Scientist: The target is a globin from Bradyrhizobium, possibly one domain of the protein: MLTAEEIVGVKSSFDMVFANATDMTTAFYDRIFELAPEFRPMFPGDMSILKQDFISKLSVLVGSLDQATGLLSGADLLGRNHLRYGVKPEHYPVVGEALLWSLARGLGPHWTDELEQAWRKVYAIIAQRMMGAGASPPQSSIPDASRRM

The starting minibinder is: SPMTKSEKVEAIIKKHRDILDRVHAKKANGEYFLTEEEEDEIFELFDEIAEAVGDPEIKAALVFLLL

Modelled complex:
Amino acid sequence: MLTAEEIVGVKSSFDMVFANATDMTTAFYDRIFELAPEFRPMFPGDMSILKQDFISKLSVLVGSLDQATGLLSGADLLGRNHLRYGVKPEHYPVVGEALLWSLARGLGPHWTDELEQAWRKVYAIIAQRMMGAGASPPQSSIPDASRRM
Amino acid sequence: SPMTKSEKVEAIIKKHRDILDRVHAKKANGEYFLTEEEEDEIFELFDEIAEAVGDPEIKAALVFLLL
Repeated sequence: MLTAEEIVGVKSSFDMVFANATDMTTAFYDRIFELAPEFRPMFPGDMSILKQDFISKLSVLVGSLDQATGLLSGADLLGRNHLRYGVKPEHYPVVGEALLWSLARGLGPHWTDELEQAWRKVYAIIAQRMMGAGASPPQSSIPDASRRM
Repeated sequence: SPMTKSEKVEAIIKKHRDILDRVHAKKANGEYFLTEEEEDEIFELFDEIAEAVGDPEIKAALVFLLL
């Protein structure tokens, strides 16, 4: 669970790095391609749409960390896009490490062990909530009462 | 071994170039929705990649990065 101090630290460090968001997302995808160069042809030559999409999704999730309802809604929306593929939190380690690496690079001396642990918690929460939303059957009006067969 | 994991992945990507290009074009066009057929095609690509790298869990990372 994130403490209030960890939420403040994550939000303030995100603001600092995302003053140069293009640099951060470029470093993120470059790190992915450094770790797994064989995947580069899978991505478009112009990465601008994917970088913008990634930063927009991350921005919404970080911005709602102190609003449990908002964070849950943001993760649910991302999870709906992944519903048919069965995405699981433990499947994200390459992405998580690339994210942490790009943040550490962008923050330089402001990157501390405490901040790294806070960001690892954020990533795990986001990935797990996407998994919870993506794991639901398409229809879950079940709380149940319902009428189903 | 005869082919590296990288060479296998590159061959698989080349085989599935059309669905990749279509997914990228849809995203560039602001379309957030794949048809069931398109999802099946892209999922088959991810399955082949996962088998070639020997990591069945890589599919989730590919979904997150591309979709």

Colleague: All structures and binding outcomes here come from prediction, not measurement.

Scientist: The first trial makes two swaps in the binder, A28G in helix 1 and L34K in a loop. How does it fare?

Colleague: It scores below the starting design, which remains the parent sequence. Binder A28 only grazes target I49, and L34 has no consistent partner. The variant cannot be placed on the target with confidence, so contacts offer no explanation. Glycine may loosen the helix, but neither swap is tested alone.

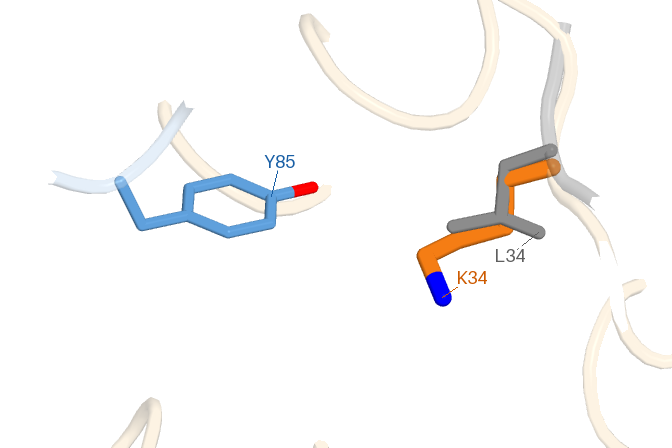
L34K, laid onto the parent's pose near target Y85, with the old side chain gray, the new one orange and target residues blue. In every panel, a dashed line is a polar contact in that particular model; only those that persist from model to model count as bonds in the text.

Scientist: What about R17D, in helix 1?

Colleague: It scores level with the parent sequence and is not kept. The arginine donates a hydrogen bond to the backbone of target P41, while the shorter, negative aspartate finds no lasting contact. That bond appears dispensable.

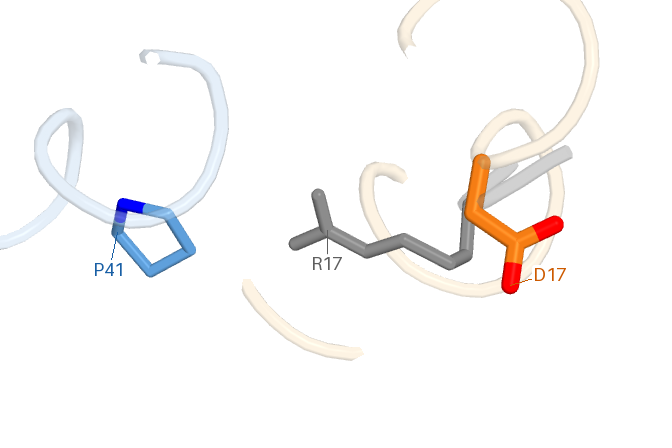
R17D beside target P41.

Scientist: And A60M, in helix 3?

Colleague: The calculation finds little difference, so alanine stays. It lies against target H91, whereas the longer methionine reaches Y92 and M131. The binder moves a little, and its V63 leaves target H82. Gains and losses may simply cancel.

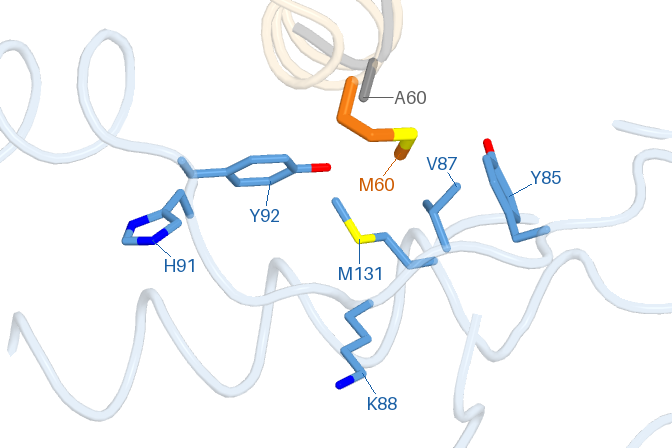
A60M among target Y85, V87, K88, H91, Y92 and M131.

Scientist: What does V63R do in that same helix?

Colleague: It comes out far ahead in the prediction and becomes the parent sequence. Valine rests against target H82. Arginine instead lies along target M130 and hydrogen-bonds to its backbone, pairing a long nonpolar stem with a polar tip. The binder also resettles, bringing its K26, K27 and L34 against target M149, so the gain may come from both the local bond and the new seating.

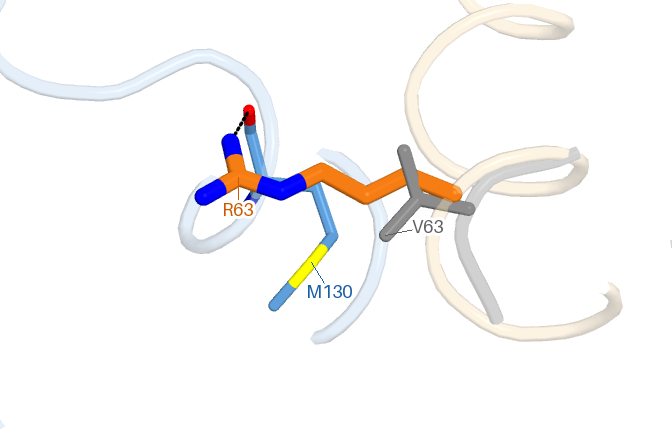
V63R with target M130, the old binder laid onto the new pose.

Scientist: Next, H24F in helix 1 with F64P in helix 3?

Colleague: The pair is strongly disfavored by the calculation and is dropped. Binder H24 hydrogen-bonds to the backbone of target M42 and touches F43 and P44. Binder F64 nestles against target F54, K57 and I126, with a backbone hydrogen bond to K57. The variant docks differently, its F24 at target T69 and its P64 just brushing R80. Phenylalanine cannot make histidine's hydrogen bond, and proline removes an aromatic ring while straining a helix, so either could be responsible.

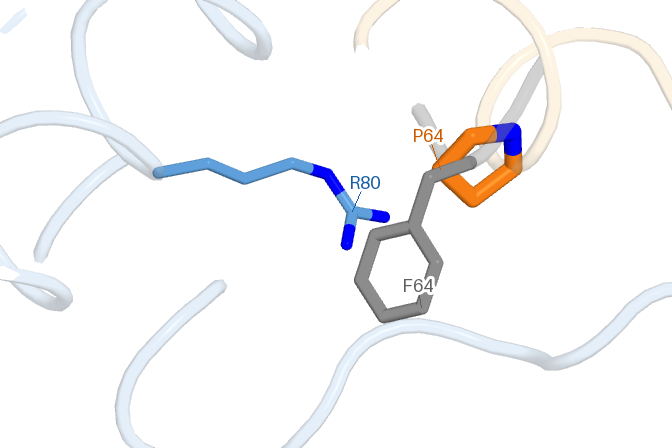
F64P with target R80, the old binder laid onto the new pose.

Scientist: How about S6G and I13K, both in helix 1?

Colleague: They score far below the parent sequence, which stands. Binder S6 touches target E38, and I13 covers P41 and M42. No reliable placement emerges for the variant. A charge on that nonpolar patch is a plausible cause, though glycine could also weaken the helix.

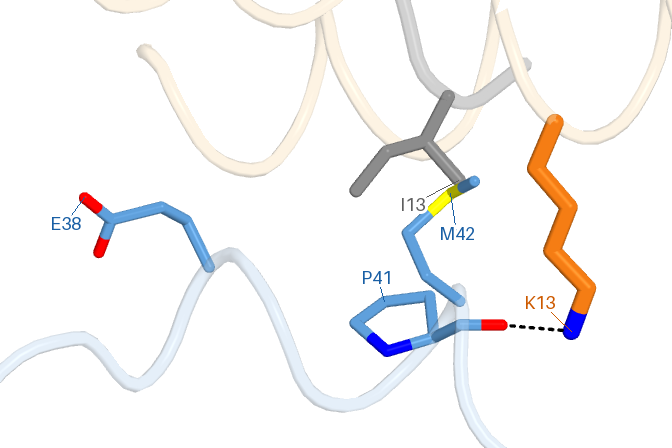
I13K near target E38, P41 and M42.

Scientist: What happens with F33A, in the loop after helix 1?

Colleague: It is expected to reduce affinity, so phenylalanine stays. The ring lies against target R147, a good partner for an aromatic face, and alanine makes no stable contact. Binder K26, K27 and L34 also lose target M149, suggesting that the ring helps hold the target's tail in place.

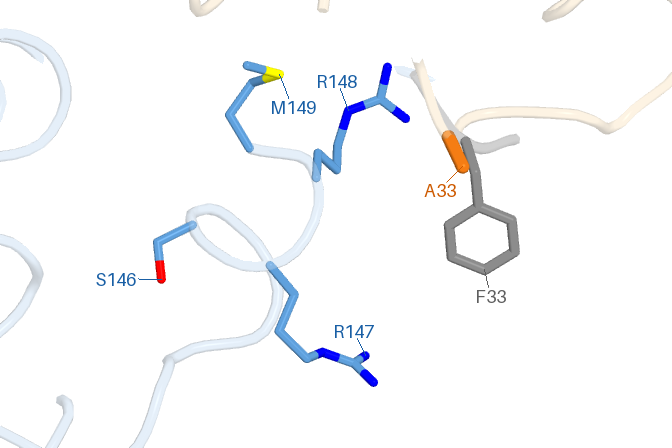
F33A beside target S146, R147, R148 and M149.

Scientist: And L67Y, at the binder's C terminus?

Colleague: That swap is computed to be unfavorable and is set aside. Leucine skims target K57 and M149, and tyrosine skims only K57. Such faint contacts do not really explain the drop.

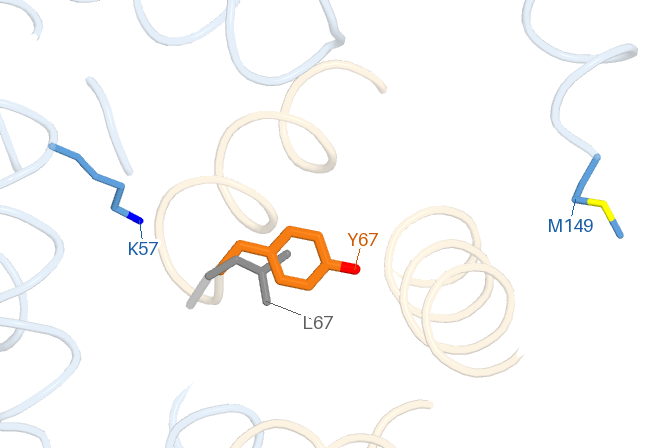
L67Y near target K57 and M149.

Scientist: What about S6T alone, in helix 1?

Colleague: It comes out far behind in the prediction, and serine stays. The binder adopts another arrangement altogether. Where serine meets target E38, threonine sits against F14 and V62 and hydrogen-bonds to D15. Branched threonine suits helices poorly, but why one methyl group changes so much is unclear.

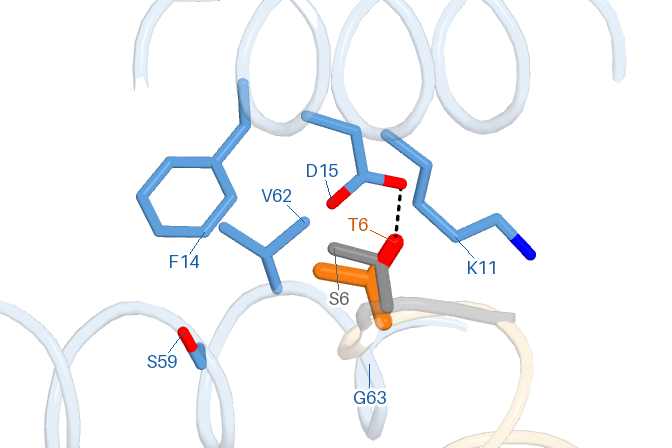
S6T with target K11, F14, D15, S59, V62 and G63, the old binder laid onto the new pose.

Scientist: How does L66Y fare, at the end of helix 3?

Colleague: It scores below the parent sequence and is not retained. Both side chains touch target M42 and F43. Binder S6 gains a hydrogen bond to target E38, E10 also reaches E38, and V53 meets target Y92, while binder K26 loses M149. The extra contacts bring no net benefit, perhaps because a bulky ring with a hydroxyl fits this nonpolar spot poorly.

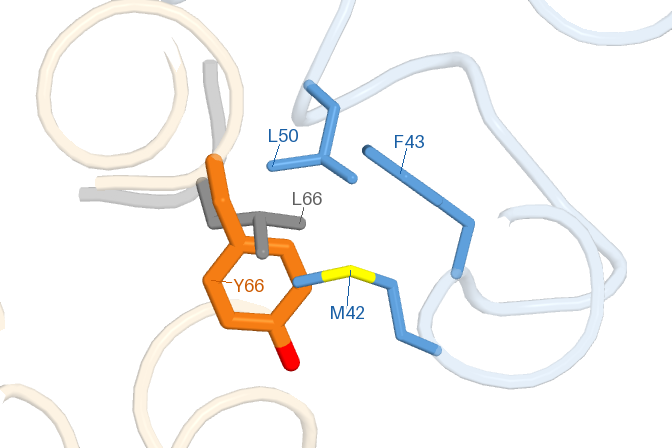
L66Y with target M42, F43 and L50.

Scientist: And V9R in helix 1 together with E57T in helix 3?

Colleague: The calculation disfavors them, so both are dropped. Binder V9 touches target E38 and F39, but arginine keeps only E38. Binder E57 grazes target H91, P93 and Y123, while threonine settles against Y92 and M131. Binder A60 gains target Y92, but I49 loses target F39 and A61 loses target V95. Thinner nonpolar cover over F39 may be the cost, though the swaps cannot be separated.

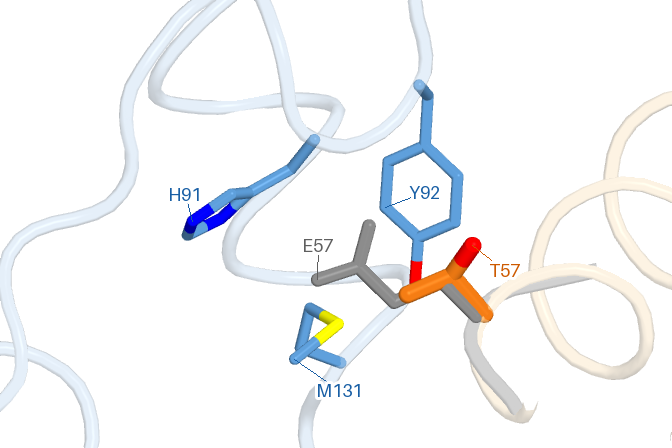
E57T with target H91, Y92 and M131, the old binder laid onto the new pose.

Scientist: What about K27V in helix 1 with P56N in helix 3?

Colleague: They are expected to reduce affinity sharply, and the parent sequence holds. Binder K27 stretches along target I49, L50 and M149 and forms a salt bridge with D53. Short, uncharged valine hardly reaches D53, the binder slides, and its K26 and L34 lose M149. Neither residue at binder position 56 has a regular partner. Losing lysine is the likelier cause, but replacing proline could also alter the helix.

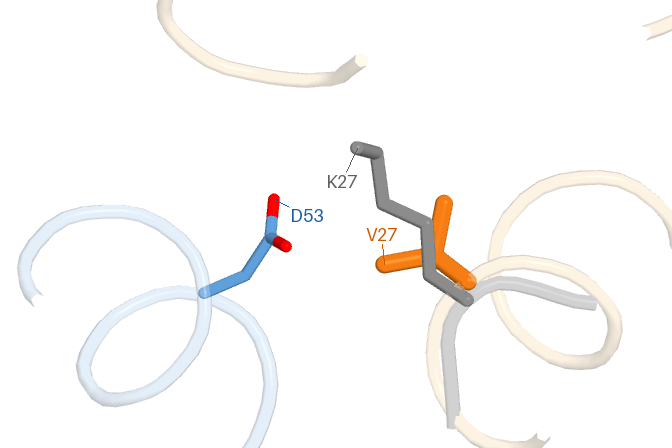
K27V with target D53, the old binder laid onto the new pose.

Scientist: Back in helix 3, what does R63F do?

Colleague: It is computed to be highly unfavorable, so arginine stays. Phenylalanine touches target H82, Y85, V87 and M130, but cannot make arginine's hydrogen bond to the M130 backbone. The binder moves, and its K26, K27 and L34 release target M149. Valine also trails arginine here, which suggests that the polar tip and the accompanying seating matter more than nonpolar contact.

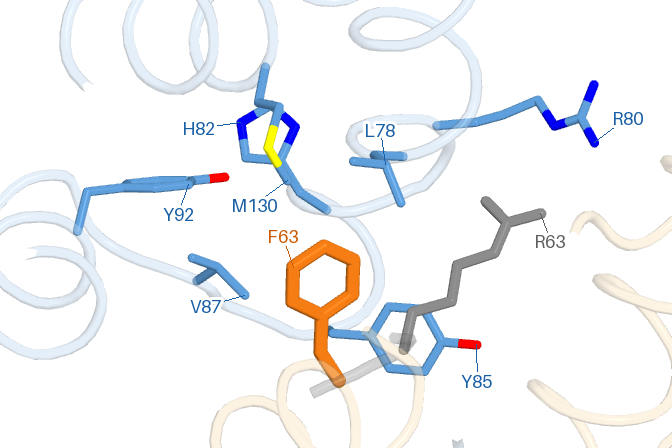
R63F among target L78, R80, H82, Y85, V87, Y92 and M130.

Scientist: And I58R, also in helix 3?

Colleague: It scores far below the parent sequence and is discarded. Isoleucine sits against target F39, while the arginine variant has no dependable docking position. A long, charged side chain is probably hard to accommodate in this hydrophobic contact.

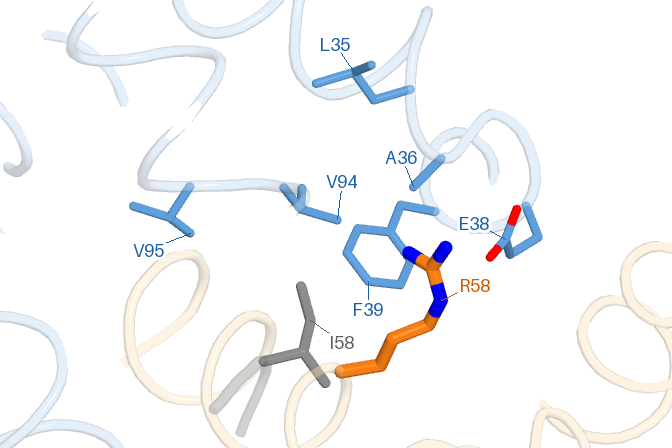
I58R near target L35, A36, E38, F39, V94 and V95.

Scientist: How about E31V in the loop with E39D in helix 2?

Colleague: The pair comes out behind in the prediction and is not kept. Binder position 31 only brushes target M149 either way. Binder E39 forms a salt bridge with target R147, which aspartate, one carbon shorter, loses despite having the same charge. Binder F64 picks up target L61. The missing bridge may explain the result, but the valine could contribute.

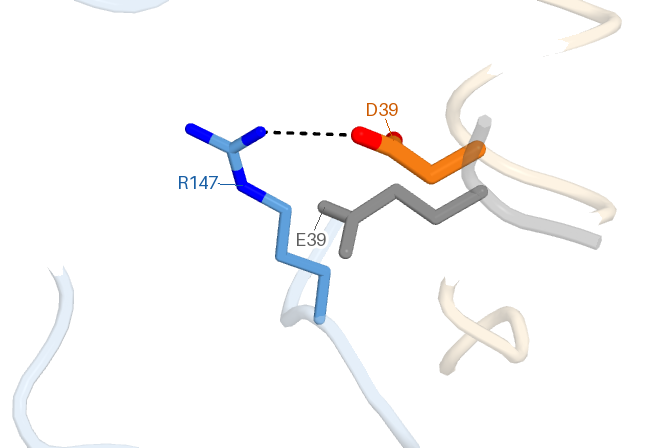
E39D with target R147.

Scientist: What about S6R in helix 1 with I58L in helix 3?

Colleague: Together they are favored by the calculation and form the new parent sequence. Serine merely touches target E38, whereas arginine forms a salt bridge with it and also reaches P37. Leucine keeps isoleucine's hydrophobic contact with target F39. The charge pair is an appealing explanation, but leucine also suits helices well, so neither swap can take the credit alone.

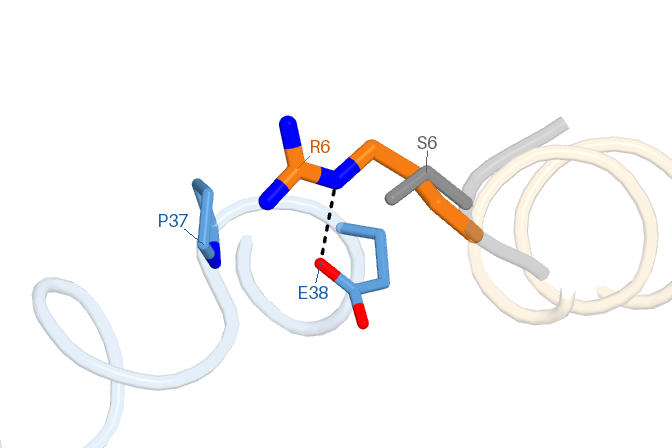
S6R with target P37 and E38.

Scientist: And L66I, at the end of helix 3?

Colleague: It is expected to enhance affinity and is carried forward. Leucine touches target M42 and F43, while isoleucine keeps only F43. Binder K27 also comes close to target K57, a like charge. These contacts do not account for the gain, although the contrast with tyrosine suggests that a compact aliphatic shape suits this position.

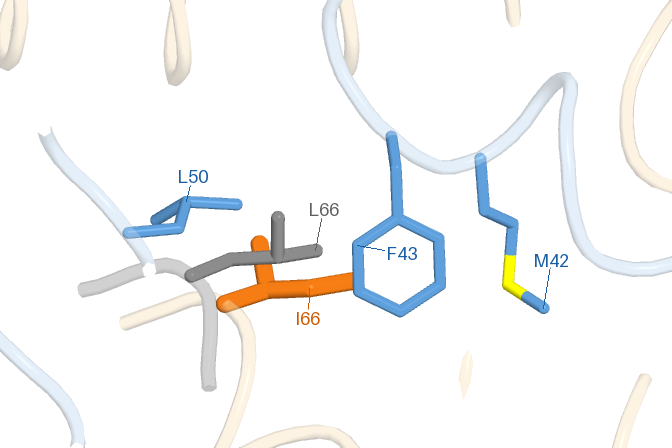
L66I with target M42, F43 and L50.

Scientist: Which design is best overall?

Colleague: The one carrying S6R, I58L, V63R and L66I, which scores far above the start and has a confidently predicted interface: SPMTKREKVEAIIKKHRDILDRVHAKKANGEYFLTEEEEDEIFELFDEIAEAVGDPELKAALRFLIL

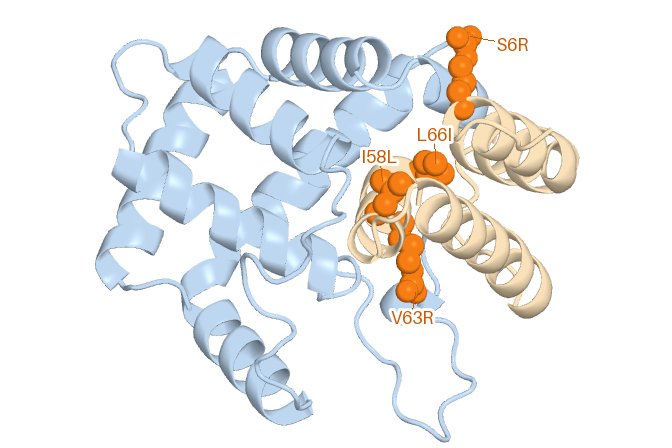
The final complex, with the target pale blue, the binder pale orange and side chains that differ from the start as orange spheres.

Scientist: What does this target want from a binder?

Colleague: The predictions favor a nonpolar center with long polar side chains around it. Binder V9, V53 and L58 cover target F39, while I13, L20, I49 and L62 surround target M42. Binder F64 and L65 supply large hydrophobic groups near target F54, and I66 meets target F43. Several of these, including L65, are never varied, so their importance is inferred from structure alone.

Around that center, the predictions favor binder H24 bonding to the target's M42 backbone, K27 pairing with target D53, F33 against target R147, and R6 beside target E38. Arginine at binder position 63 brings the one large gain. However, neither its bond to target M130 nor the salt bridges of binder R6 and E39 appear in the final model, so those interactions are less certain.

The calculations argue against arginine at binder position 58, valine or phenylalanine at 63, tyrosine at 66 or 67, alanine at 33 and threonine at 6. Paired swaps also caution against charges at 9 or 13, proline at 64 and shorter side chains at 27 or 39. Positions 17 and 60 tolerate the swaps tried. Throughout, the predictions tend to favor side chains that suit their patch and keep the binder seated over those that simply touch more of the target.